A methionine offered a hydrophobic foothold among charged side chains on the target, an acyl-ACP thioesterase from Oscillospiraceae. The binder was a nanobody, numbered here sequentially along its chain. All structures and binding effects described below were computed, not measured.

Target sequence: MDSFKTKLMENGYFRQEELTFADCDRNKNARVSALLRKAANYAGYDYDARGLTHERLLEMREAFLLSRLAVKIHRCPRAREVLDITTWENGVKGAHMQRVYEMADQEGRLCASIRSDWILVDPVTRKILRPGSFTAKPLTVCPKEIDCPEPRKIVLPREGTEELGVRRIRWSDLDGNGHVYSANYGDIVWDCLPEDLQERIPREFYINYSKEATLGEELRLLGLREGETCRVEGLGPEGACFTALCVFGPV

Starting nanobody: EVQLVESGGGLVQAGGSLRLSCAASGFTFSSYYMGWYRQAPGKQRVVVASILSDGRAAYSNSVKGRFTISRDNAKNTVYLQMNSLKPEDTAVYYCAKLRGSDNRDGDDDYIYWGQGTQVTVSS

Predicted structure:
């Protein structure tokens, strides 16, 4: 393939790309963090292609915060695979504006599907804006079906939850806004998993984002394993920064 | 009742200019952001330009440098000066009342649209 294709659609954006070794774990399987990173990047690619850049949104005092995300892995892609990745906006539920993603191989078989819920805010006042007030683009009124569970609230009970250690936020964890990049929490979660689960491919992954974490802060890592599932939470000084659920199914 | 009435559309040759106006009533104009959007046949309505209550403006990349949005708070009017027009600028152009500067509930939660005015740019 001499060049990778891109396409902007009325409600959607498509790009082909190769999954690199840097996107994969030591077994050459795509990391959950790499899938999360592609989701965030494709949201930006779609908007940039429409001229709805981050700068343009800030000029109108509009910004998006990622609230929660769900991933379904149908078949984990491997290093050097070429993926067809499509994203589109898939409607509104209360304050949540949903964007979804499908990642497929070159034979059209689905590898991963993702739902992400975003909150629109005024970055000057930090107030949540209603989706209907969004100035840059009309809301999607006709959601399309996607084979991916809805994001859900994840709670660790006080009883049964174990201390897994402390994770200090390092330079490489931060993005260009000076906070832990949301996708990087996937790697933190995986480092917390029991070794037998670390080597497995999840069927589903969920994450809720709350407080932002910054350089030098320490996250207390809490975990709860229940058979083929594991929940992980990172607590900063002012509360949870993330809470994740990994679902491993029958092999 | 929010009313937005666009005028100034028409047929123009490529490279030409048009000036759109939108007369607004039924709300405190100076407290609200305003915008111009356009919709080509079979396409979604997309933002062209927006203007904050204090006059700061934002533009889509496709029109930057060619279009200028402005407002006159004394006349409750928002304008779109369109220069160097191209055939791909052909669309129905809609004036919009956007949210207020203080992000209140109610009328601030919705975008209100005018009836639209046709702009046709011939090649």
């Amino acid at each position: 393939m001499d060049s990778f294709k891109t396409k902007l659609m009325e409600n959607g954006y498509f790009r082909q790309e190769e999954l690199t070794f840097a996107d994969c774990d030591r077994n050459k399987n795509a990391r959950v963090s790499a899938l999360l990173r592609k989701a965030a990047n494709y949201a930006g690619y779609d908007y940039d292609a429409r001229g709805l850049t981050h700068e343009r949104l800030l000029e109108m005092r509009e910004a998006f915060l990622l609230s929660r995300l769900a991933v379904k892995i149908h078949r984990c892609p491997r290093a050097r695979e070429v993926l067809d990745i499509t994203t589109w906006e898939n409607g509104v539920k209360g304050a949540h504006m949903q964007r979804v993603y499908e990642m497929a191989d070159q034979e059209g078989r689905l590898c991963a599907s993702i739902r992400s819920d975003w909150i629109l805010v005024d970055p000057v006042t930090r107030k949540i804006l209603r989706p209907g007030s969004f100035t840059a683009k009309p809301l999607t009124v006709c959601p399309k079906e996607i084979d991916c569970p809805e994001p859900r609230k994840i709670v660790l009970p006080r009883e049964g939850t174990e201390e897994l250690g402390v994770r200090r936020i390092r330079w490489s964890d931060l993005d260009g806004n000076g906070h832990v990049y949301s996708a990087n929490y996937g790697d933190i979660v995986w480092d917390c998993l029991p070794e037998d689960l670390q080597e497995r491919i999840p069927r589903e992954f969920y994450i809720n984002y709350s407080k932002e974490a910054t350089l030098g802060e320490e996250l207390r890592l809490l975990g709860l394993r229940e058979g083929e599932t594991c929940r992980v939470e990172g607590l900063g000084p002012e509360g949870a920064c993330f809470t994740a659920l990994c679902v491993f199914g029958p092999v | 009742e929010v009313q937005l009435v666009e005028s100034g559309g028409g047929l123009v040759q490529a490279g030409g200019s048009l000036r759109l106006s939108c007369a607004a009533s039924g709300f405190t104009f100076s407290s609200y952001y305003m915008g111009w959007y356009r919709q080509a046949p079979g396409k979604q309505r997309v933002v062209v330009a927006s203007i904050l209550s204090d006059g700061r403006a934002a533009y889509s990349n496709s029109v930057k440098g060619r279009f200028t949005i402005s407002r006159d708070n004394a006349k409750n009017t928002v304008y779109l000066q369109m220069n160097s027009l191209k055939p791909e600028d052909t669309a129905v152009y809609y004036c919009a009342k956007l949210r207020g500067s203080d992000n209140r509930d109610g009328d601030d939660d919705y975008i209100y649209w005018g009836q639209g005015t046709q702009v046709t740019v011939s090649s």

In the starting model, the binder's CDR2 lay against the target helix carrying Arg56, Glu59 and Met60, while CDR3 reached the target loops around Glu62 and from Leu129 to Thr135. Each variant was compared with the parent sequence, meaning the best design up to that point.

## Variant 1: positions 54, 57 and 110

Mutating aspartate 54 to asparagine, alanine 57 to threonine and tyrosine 110 to glutamate produced looser predicted binding than the parent sequence. Asp54 had made no lasting contact, while Ala57 and Tyr110 had only grazed target Glu59 and Gly132, respectively. The variant could not be placed reliably on the target, and these sparse contacts did not explain why.

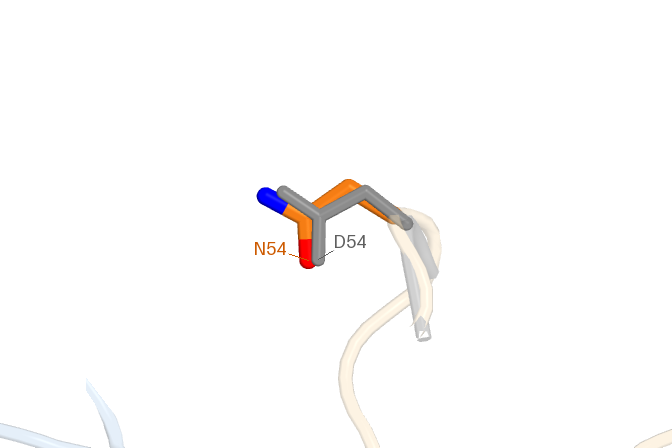
Aspartate 54 to asparagine is overlaid on the parent pose, with the old side chain gray, the new one orange and no target residue (blue in other close-ups) near enough to draw. In every panel, a dashed line is a polar contact in that particular model; the discussion ignores those that don't recur across predictions.

## Variant 2: positions 50, 52 and 101

The variant with serine 50 to glycine, leucine 52 to phenylalanine and serine 101 to glutamate was predicted to bind far less strongly. Binder Ser50 had hydrogen-bonded to target Arg56 and, with binder Leu52, rested against target Met60. Ser101 had no regular partner. No dependable pose emerged, possibly because glycine lacks the hydroxyl and phenylalanine needs more room.

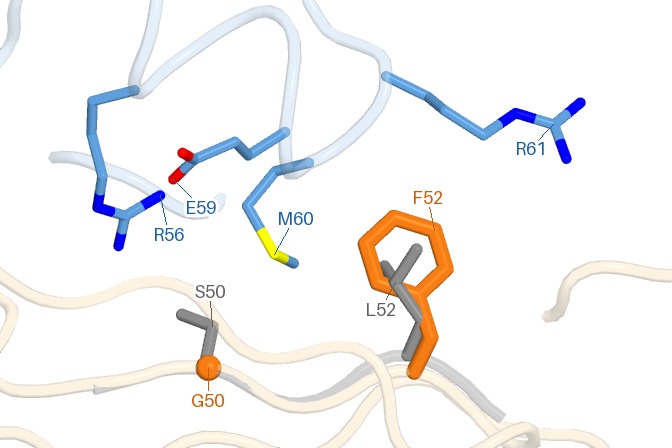
Leucine 52 to phenylalanine and serine 50 to glycine are overlaid on the parent pose beside target Arg56, Glu59 and Met60.

## Variant 3: positions 57 and 99

In this binder, alanine 57 to asparagine with arginine 99 to methionine sharply reduced computed binding. Arg99 had formed a salt bridge with target Glu62 and hydrogen bonds to the backbone of target Met60 and Arg61. Methionine keeps much of arginine's length but neither its charge nor its side-chain donors, a plausible reason the complex became uncertain, although Asn57 may have contributed.

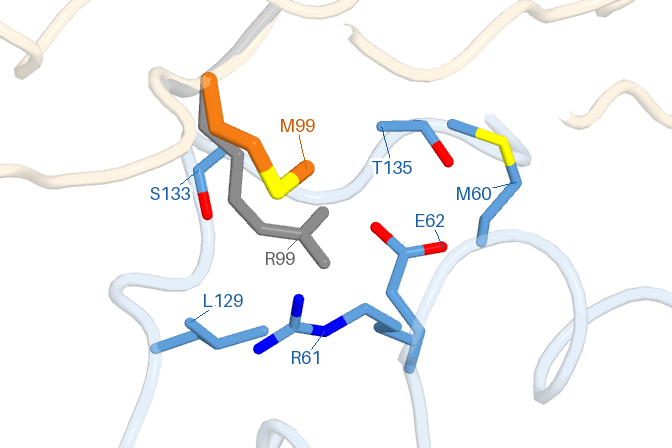
Arginine 99 to methionine is overlaid on the parent pose near target Met60, Arg61 and Glu62.

## Variant 4: positions 59 and 101

Tyrosine 59 to aspartate with serine 101 to arginine appeared to impair modelled binding severely. Tyr59 had hydrogen-bonded to target Arg56 through its backbone, which aspartate could also do, and Ser101 had no contact to lose. Without a credible pose, the cause remained unclear.

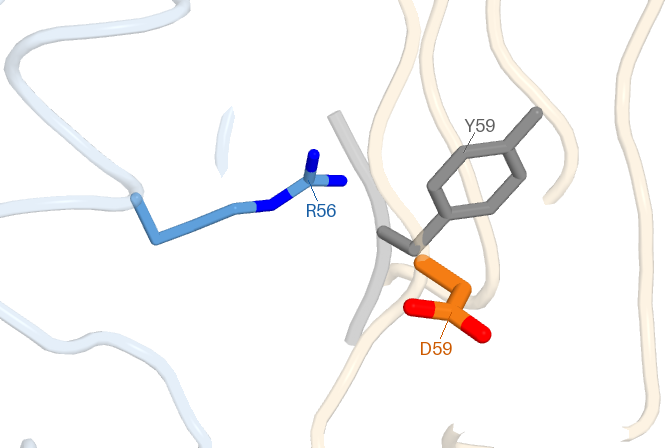
Tyrosine 59 to aspartate is shown beside target Arg56.

## Variant 5: positions 52 and 109

Leucine 52 to valine and aspartate 109 to glutamate gave much looser predicted binding and no reliable pose. Binder Leu52 had touched target Met60, while Asp109 had made a salt bridge with target Arg130 and a backbone hydrogen bond with target Ser133. Both mutations preserved chemical character but changed length by one carbon, suggesting that fit mattered at one or both positions.

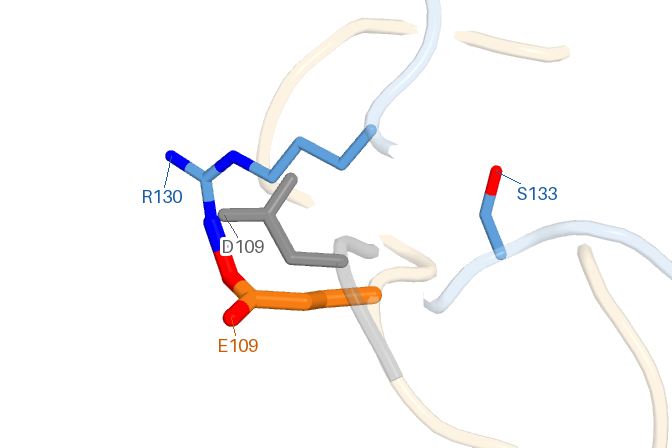
Aspartate 109 to glutamate is shown with target Arg130 and Ser133.

## Variant 6: positions 59 and 98

The tyrosine 59 to alanine, leucine 98 to aspartate variant was expected to bind far less strongly. Leu98 had lain against target Thr135, and burying a carboxylate there would probably be costly. Alanine also removed the ring of Tyr59, whose backbone had bonded to target Arg56. The new contacts could not be established, and the starting design remained the parent sequence.

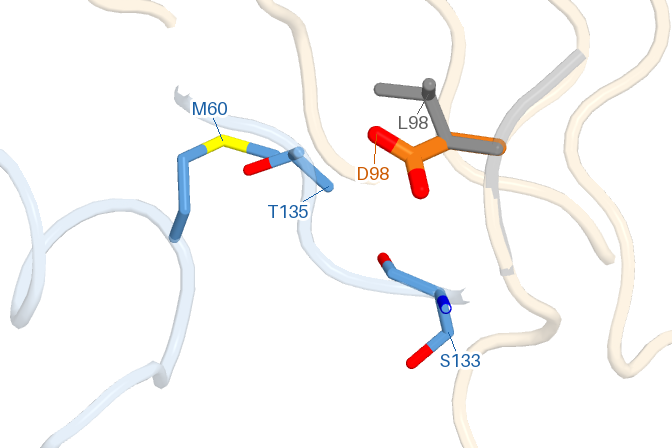
Leucine 98 to aspartate is overlaid on the parent pose near target Met60, Ser133 and Thr135.

## Variant 7: positions 103 and 104

Asparagine 103 to arginine with arginine 104 to glycine boosted predicted binding. Asn103 had leaned on target Leu129, whereas Arg103 merely brushed target Arg61, and position 104 had no stable contact before or after.

The nanobody shifted, however. Its Tyr33 and Tyr37 gained hydrogen bonds to the backbones of target Glu59 and Ala136, respectively, and Tyr37 traded packing against target Thr135 for Pro138. Binder Val47 left target Ala136, and binder Ser50 left target Met60. Glycine's flexibility may have let CDR3 settle differently, though neither mutation was tested alone. Both entered the parent sequence.

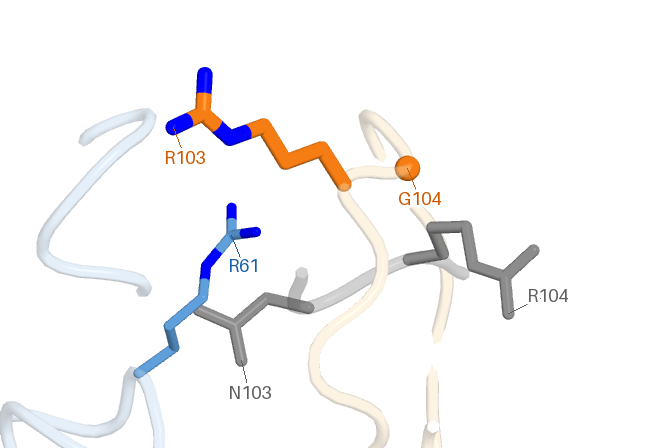
Asparagine 103 to arginine and arginine 104 to glycine are shown near target Arg61, with the old binder overlaid on the new pose.

## Variant 8: positions 33 and 110

Tyrosine 33 to asparagine with tyrosine 110 to glutamate appeared to impair computed binding greatly. Tyr33 had bonded to target Glu59 and covered target Met60, while Tyr110 had hydrogen-bonded to target Arg130 and rested on target Gly132. Neither replacement held a contact, probably because these smaller polar groups lacked the rings' reach and surface. The pose also moved, bringing binder Arg56 near the like charge of target Arg61.

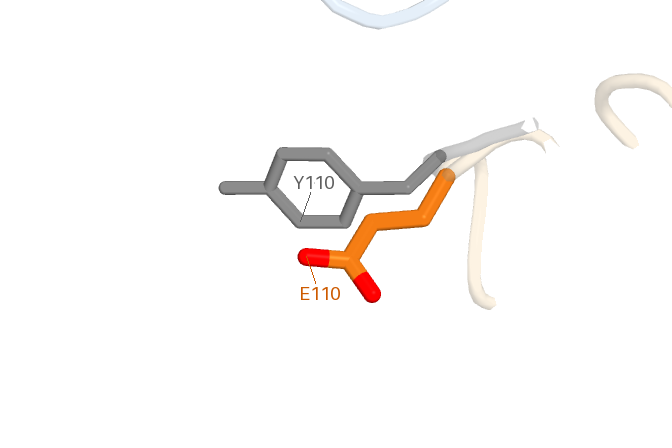
Tyrosine 110 to glutamate is shown with the old binder overlaid on the new pose and no target residue within drawing range.

## Variant 9: positions 50, 52 and 98

Serine 50 to arginine, leucine 52 to lysine and leucine 98 to isoleucine produced far looser predicted binding, with no trustworthy pose. Binder positions 50 and 52 had both contacted target Arg56, so two long, positive side chains may have crowded and repelled it. Isoleucine's branch near the backbone could also have disturbed the packing of position 98 against target Met60 and Thr135.

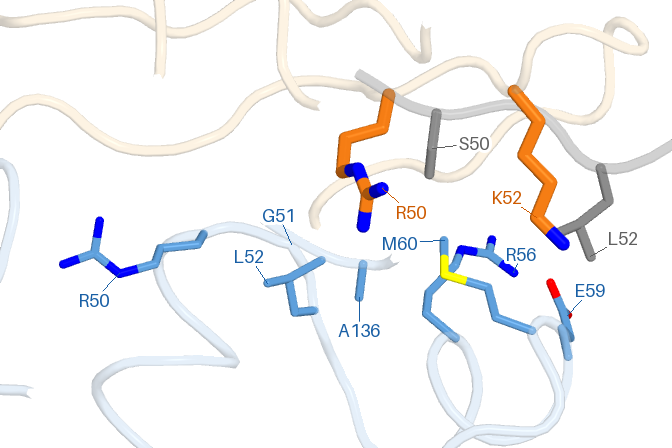
Serine 50 to arginine and leucine 52 to lysine are shown with target residues including Arg56, Glu59 and Met60.

## Variant 10: positions 50 and 111

The serine 50 to tyrosine, isoleucine 111 to tryptophan variant was predicted to bind much less strongly. Ser50 had hydrogen-bonded to target Arg56 through both backbone and side chain, and Ile111 had sat against target Thr135. The variant found no convincing placement, perhaps because one or both rings were too bulky.

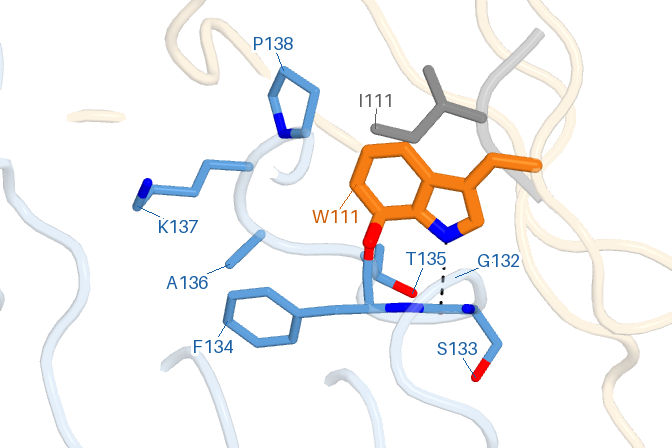
Isoleucine 111 to tryptophan is shown along target residues Gly132 to Pro138.

## Variant 11: positions 33, 100 and 103

Tyrosine 33 to asparagine, glycine 100 to tyrosine and arginine 103 to aspartate greatly reduced modelled binding and left the pose unresolved. Gly100 and Arg103 had offered little direct contact. Losing the Tyr33 ring from target Met60 was again a plausible cause, though replacing glycine might also have strained CDR3.

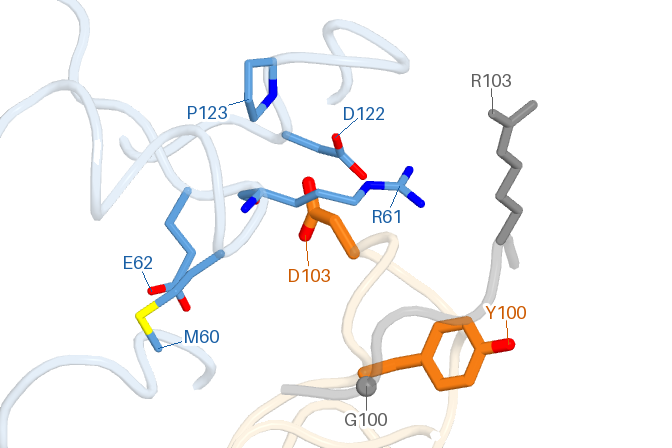
Arginine 103 to aspartate and glycine 100 to tyrosine are overlaid on the parent pose near target Arg61, Glu62 and Asp122.

## Variant 12: positions 33, 59 and 106

Tyrosine 33 to phenylalanine, tyrosine 59 to leucine and glycine 106 to alanine appeared to improve predicted binding greatly. Phe33 gave up the hydroxyl's hydrogen bond but packed against target Glu59 and Met60, suggesting that the ring was the useful part. Leu59, like the tyrosine, only skimmed target Arg50 and Gly51.

Ala106 reached target Asp122 and Leu129, where glycine had made no steady contact. Binder Asp107 also met that leucine, and binder Arg99 and Gly104 gained hydrogen bonds to target Ser133 and Arg61, respectively, although binder Tyr110 left target Gly132. The added methyl group may have helped seat CDR3, but no mutation could be credited alone. All three joined the parent sequence.

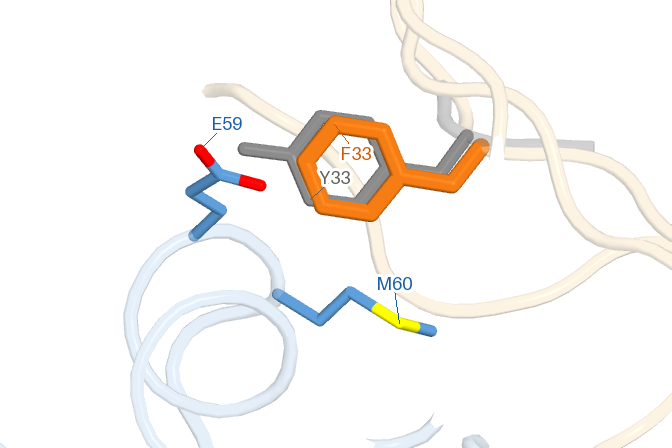
Tyrosine 33 to phenylalanine is shown against target Glu59 and Met60.

## Variant 13: positions 104 and 106

Compared with the new parent sequence, glycine 104 to phenylalanine and alanine 106 to glycine produced far looser computed binding. Phe104 lost the backbone hydrogen bond to target Arg61, and Gly106 no longer reached target Asp122 or Leu129. Binder Asp107 also left that leucine. Although binder Arg99 gained packing against target Glu62, the result suggested that the fit of this CDR3 stretch mattered.

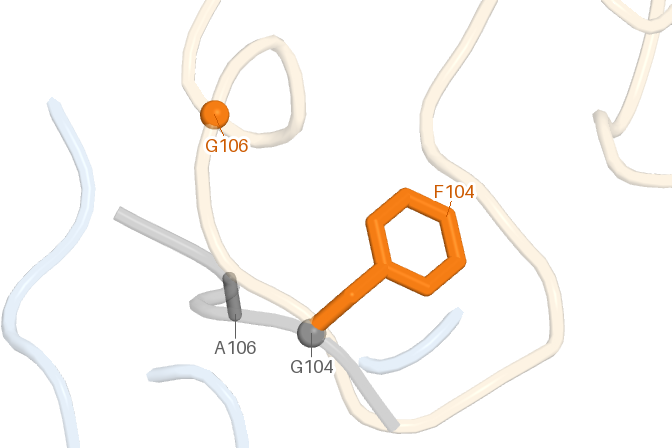
Alanine 106 to glycine and glycine 104 to phenylalanine are shown with the old binder overlaid on the new pose and no target residue near enough to draw.

## Variant 14: positions 103 and 109

The arginine 103 to glycine, aspartate 109 to asparagine variant was expected to bind far less strongly. Position 103 stayed marginal. Asn109 made more contact than the aspartate had, packing against target Leu129 and Arg130 and bonding to the latter's backbone. But the pose shifted, and binder Tyr37 lost target Ala136 and Pro138 while binder Lys43 lost target Glu10. Framework losses may have outweighed the local gain.

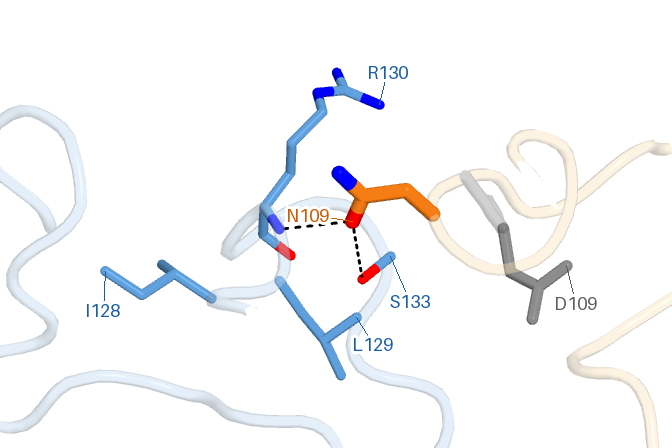
Aspartate 109 to asparagine is shown near target Leu129 and Arg130, with the old binder overlaid on the new pose.

## Variant 15: positions 33, 52 and 98

Phenylalanine 33 to leucine, leucine 52 to histidine and leucine 98 to phenylalanine sharply reduced predicted binding. Phe33 and Leu98 had shared target Met60, while binder Leu52 had lain along target Arg56 and Glu59. No clear pose remained, so side-chain shape, the added polarity of histidine or both could have been responsible.

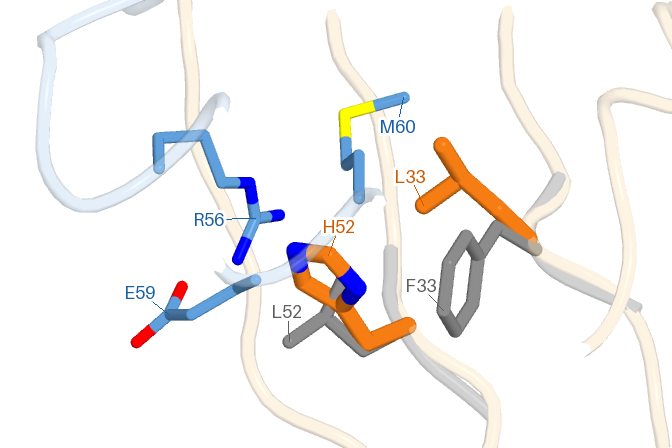
Leucine 52 to histidine and phenylalanine 33 to leucine are overlaid on the parent pose beside target Arg56, Glu59 and Met60.

## Variant 16: positions 33, 99 and 103

Phenylalanine 33 to arginine, arginine 99 to phenylalanine and arginine 103 to histidine appeared to impair modelled binding severely, leaving no dependable pose. Arg103 had been peripheral. The other mutations put a charge where a ring had met target Met60, and a ring where a charge had paired with target Glu62. Either mismatch could have accounted for the loss.

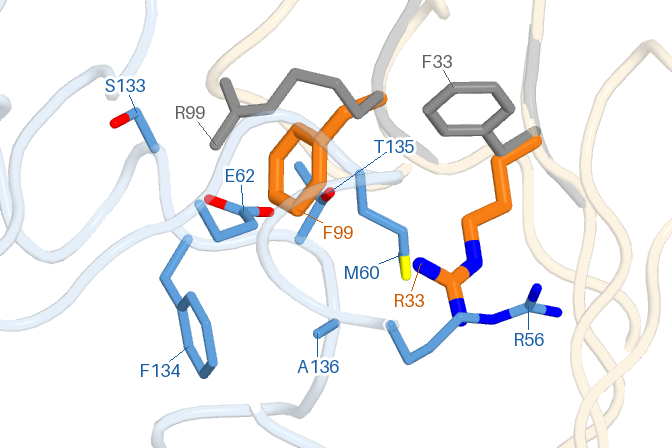
Arginine 99 to phenylalanine and phenylalanine 33 to arginine are overlaid on the parent pose near target Met60, Glu62 and Thr135.

## The resulting design

Variant 12 was the best design, with far stronger predicted binding than the start. It carried the new residues Phe33, Leu59, Arg103, Gly104 and Ala106.

Final nanobody: EVQLVESGGGLVQAGGSLRLSCAASGFTFSSYFMGWYRQAPGKQRVVVASILSDGRAALSNSVKGRFTISRDNAKNTVYLQMNSLKPEDTAVYYCAKLRGSDRGDADDDYIYWGQGTQVTVSS

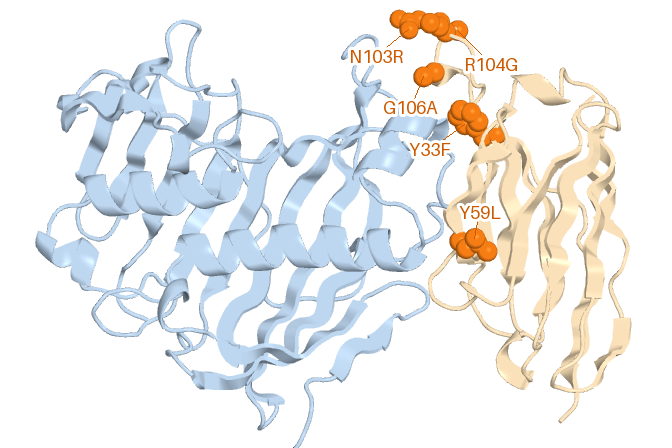
The whole final complex is shown with the target pale blue, the binder pale orange and the side chains that differ from the start as orange spheres.

At the target helix, the predictions favored an aromatic ring at binder position 33 and leucine at 98 against target Met60, with a small serine at 50 and leucine at 52 beside target Arg56. In CDR3, they favored arginine at 99 for target Glu62 and the nearby backbone, glycine at 104 by target Arg61, alanine at 106 against target Leu129, and aspartate at 107 paired with target Arg130. Binder Tyr37, Ile111 and Trp113 covered the target loop from Thr135 to Pro138.

Because mutations came in groups, these individual preferences remained inferences. The predictions disfavored variants that removed the ring at binder position 33 or the arginine at 99, replaced Asp109, added bulk at 50, 104 or 111, or placed new charges around target Met60.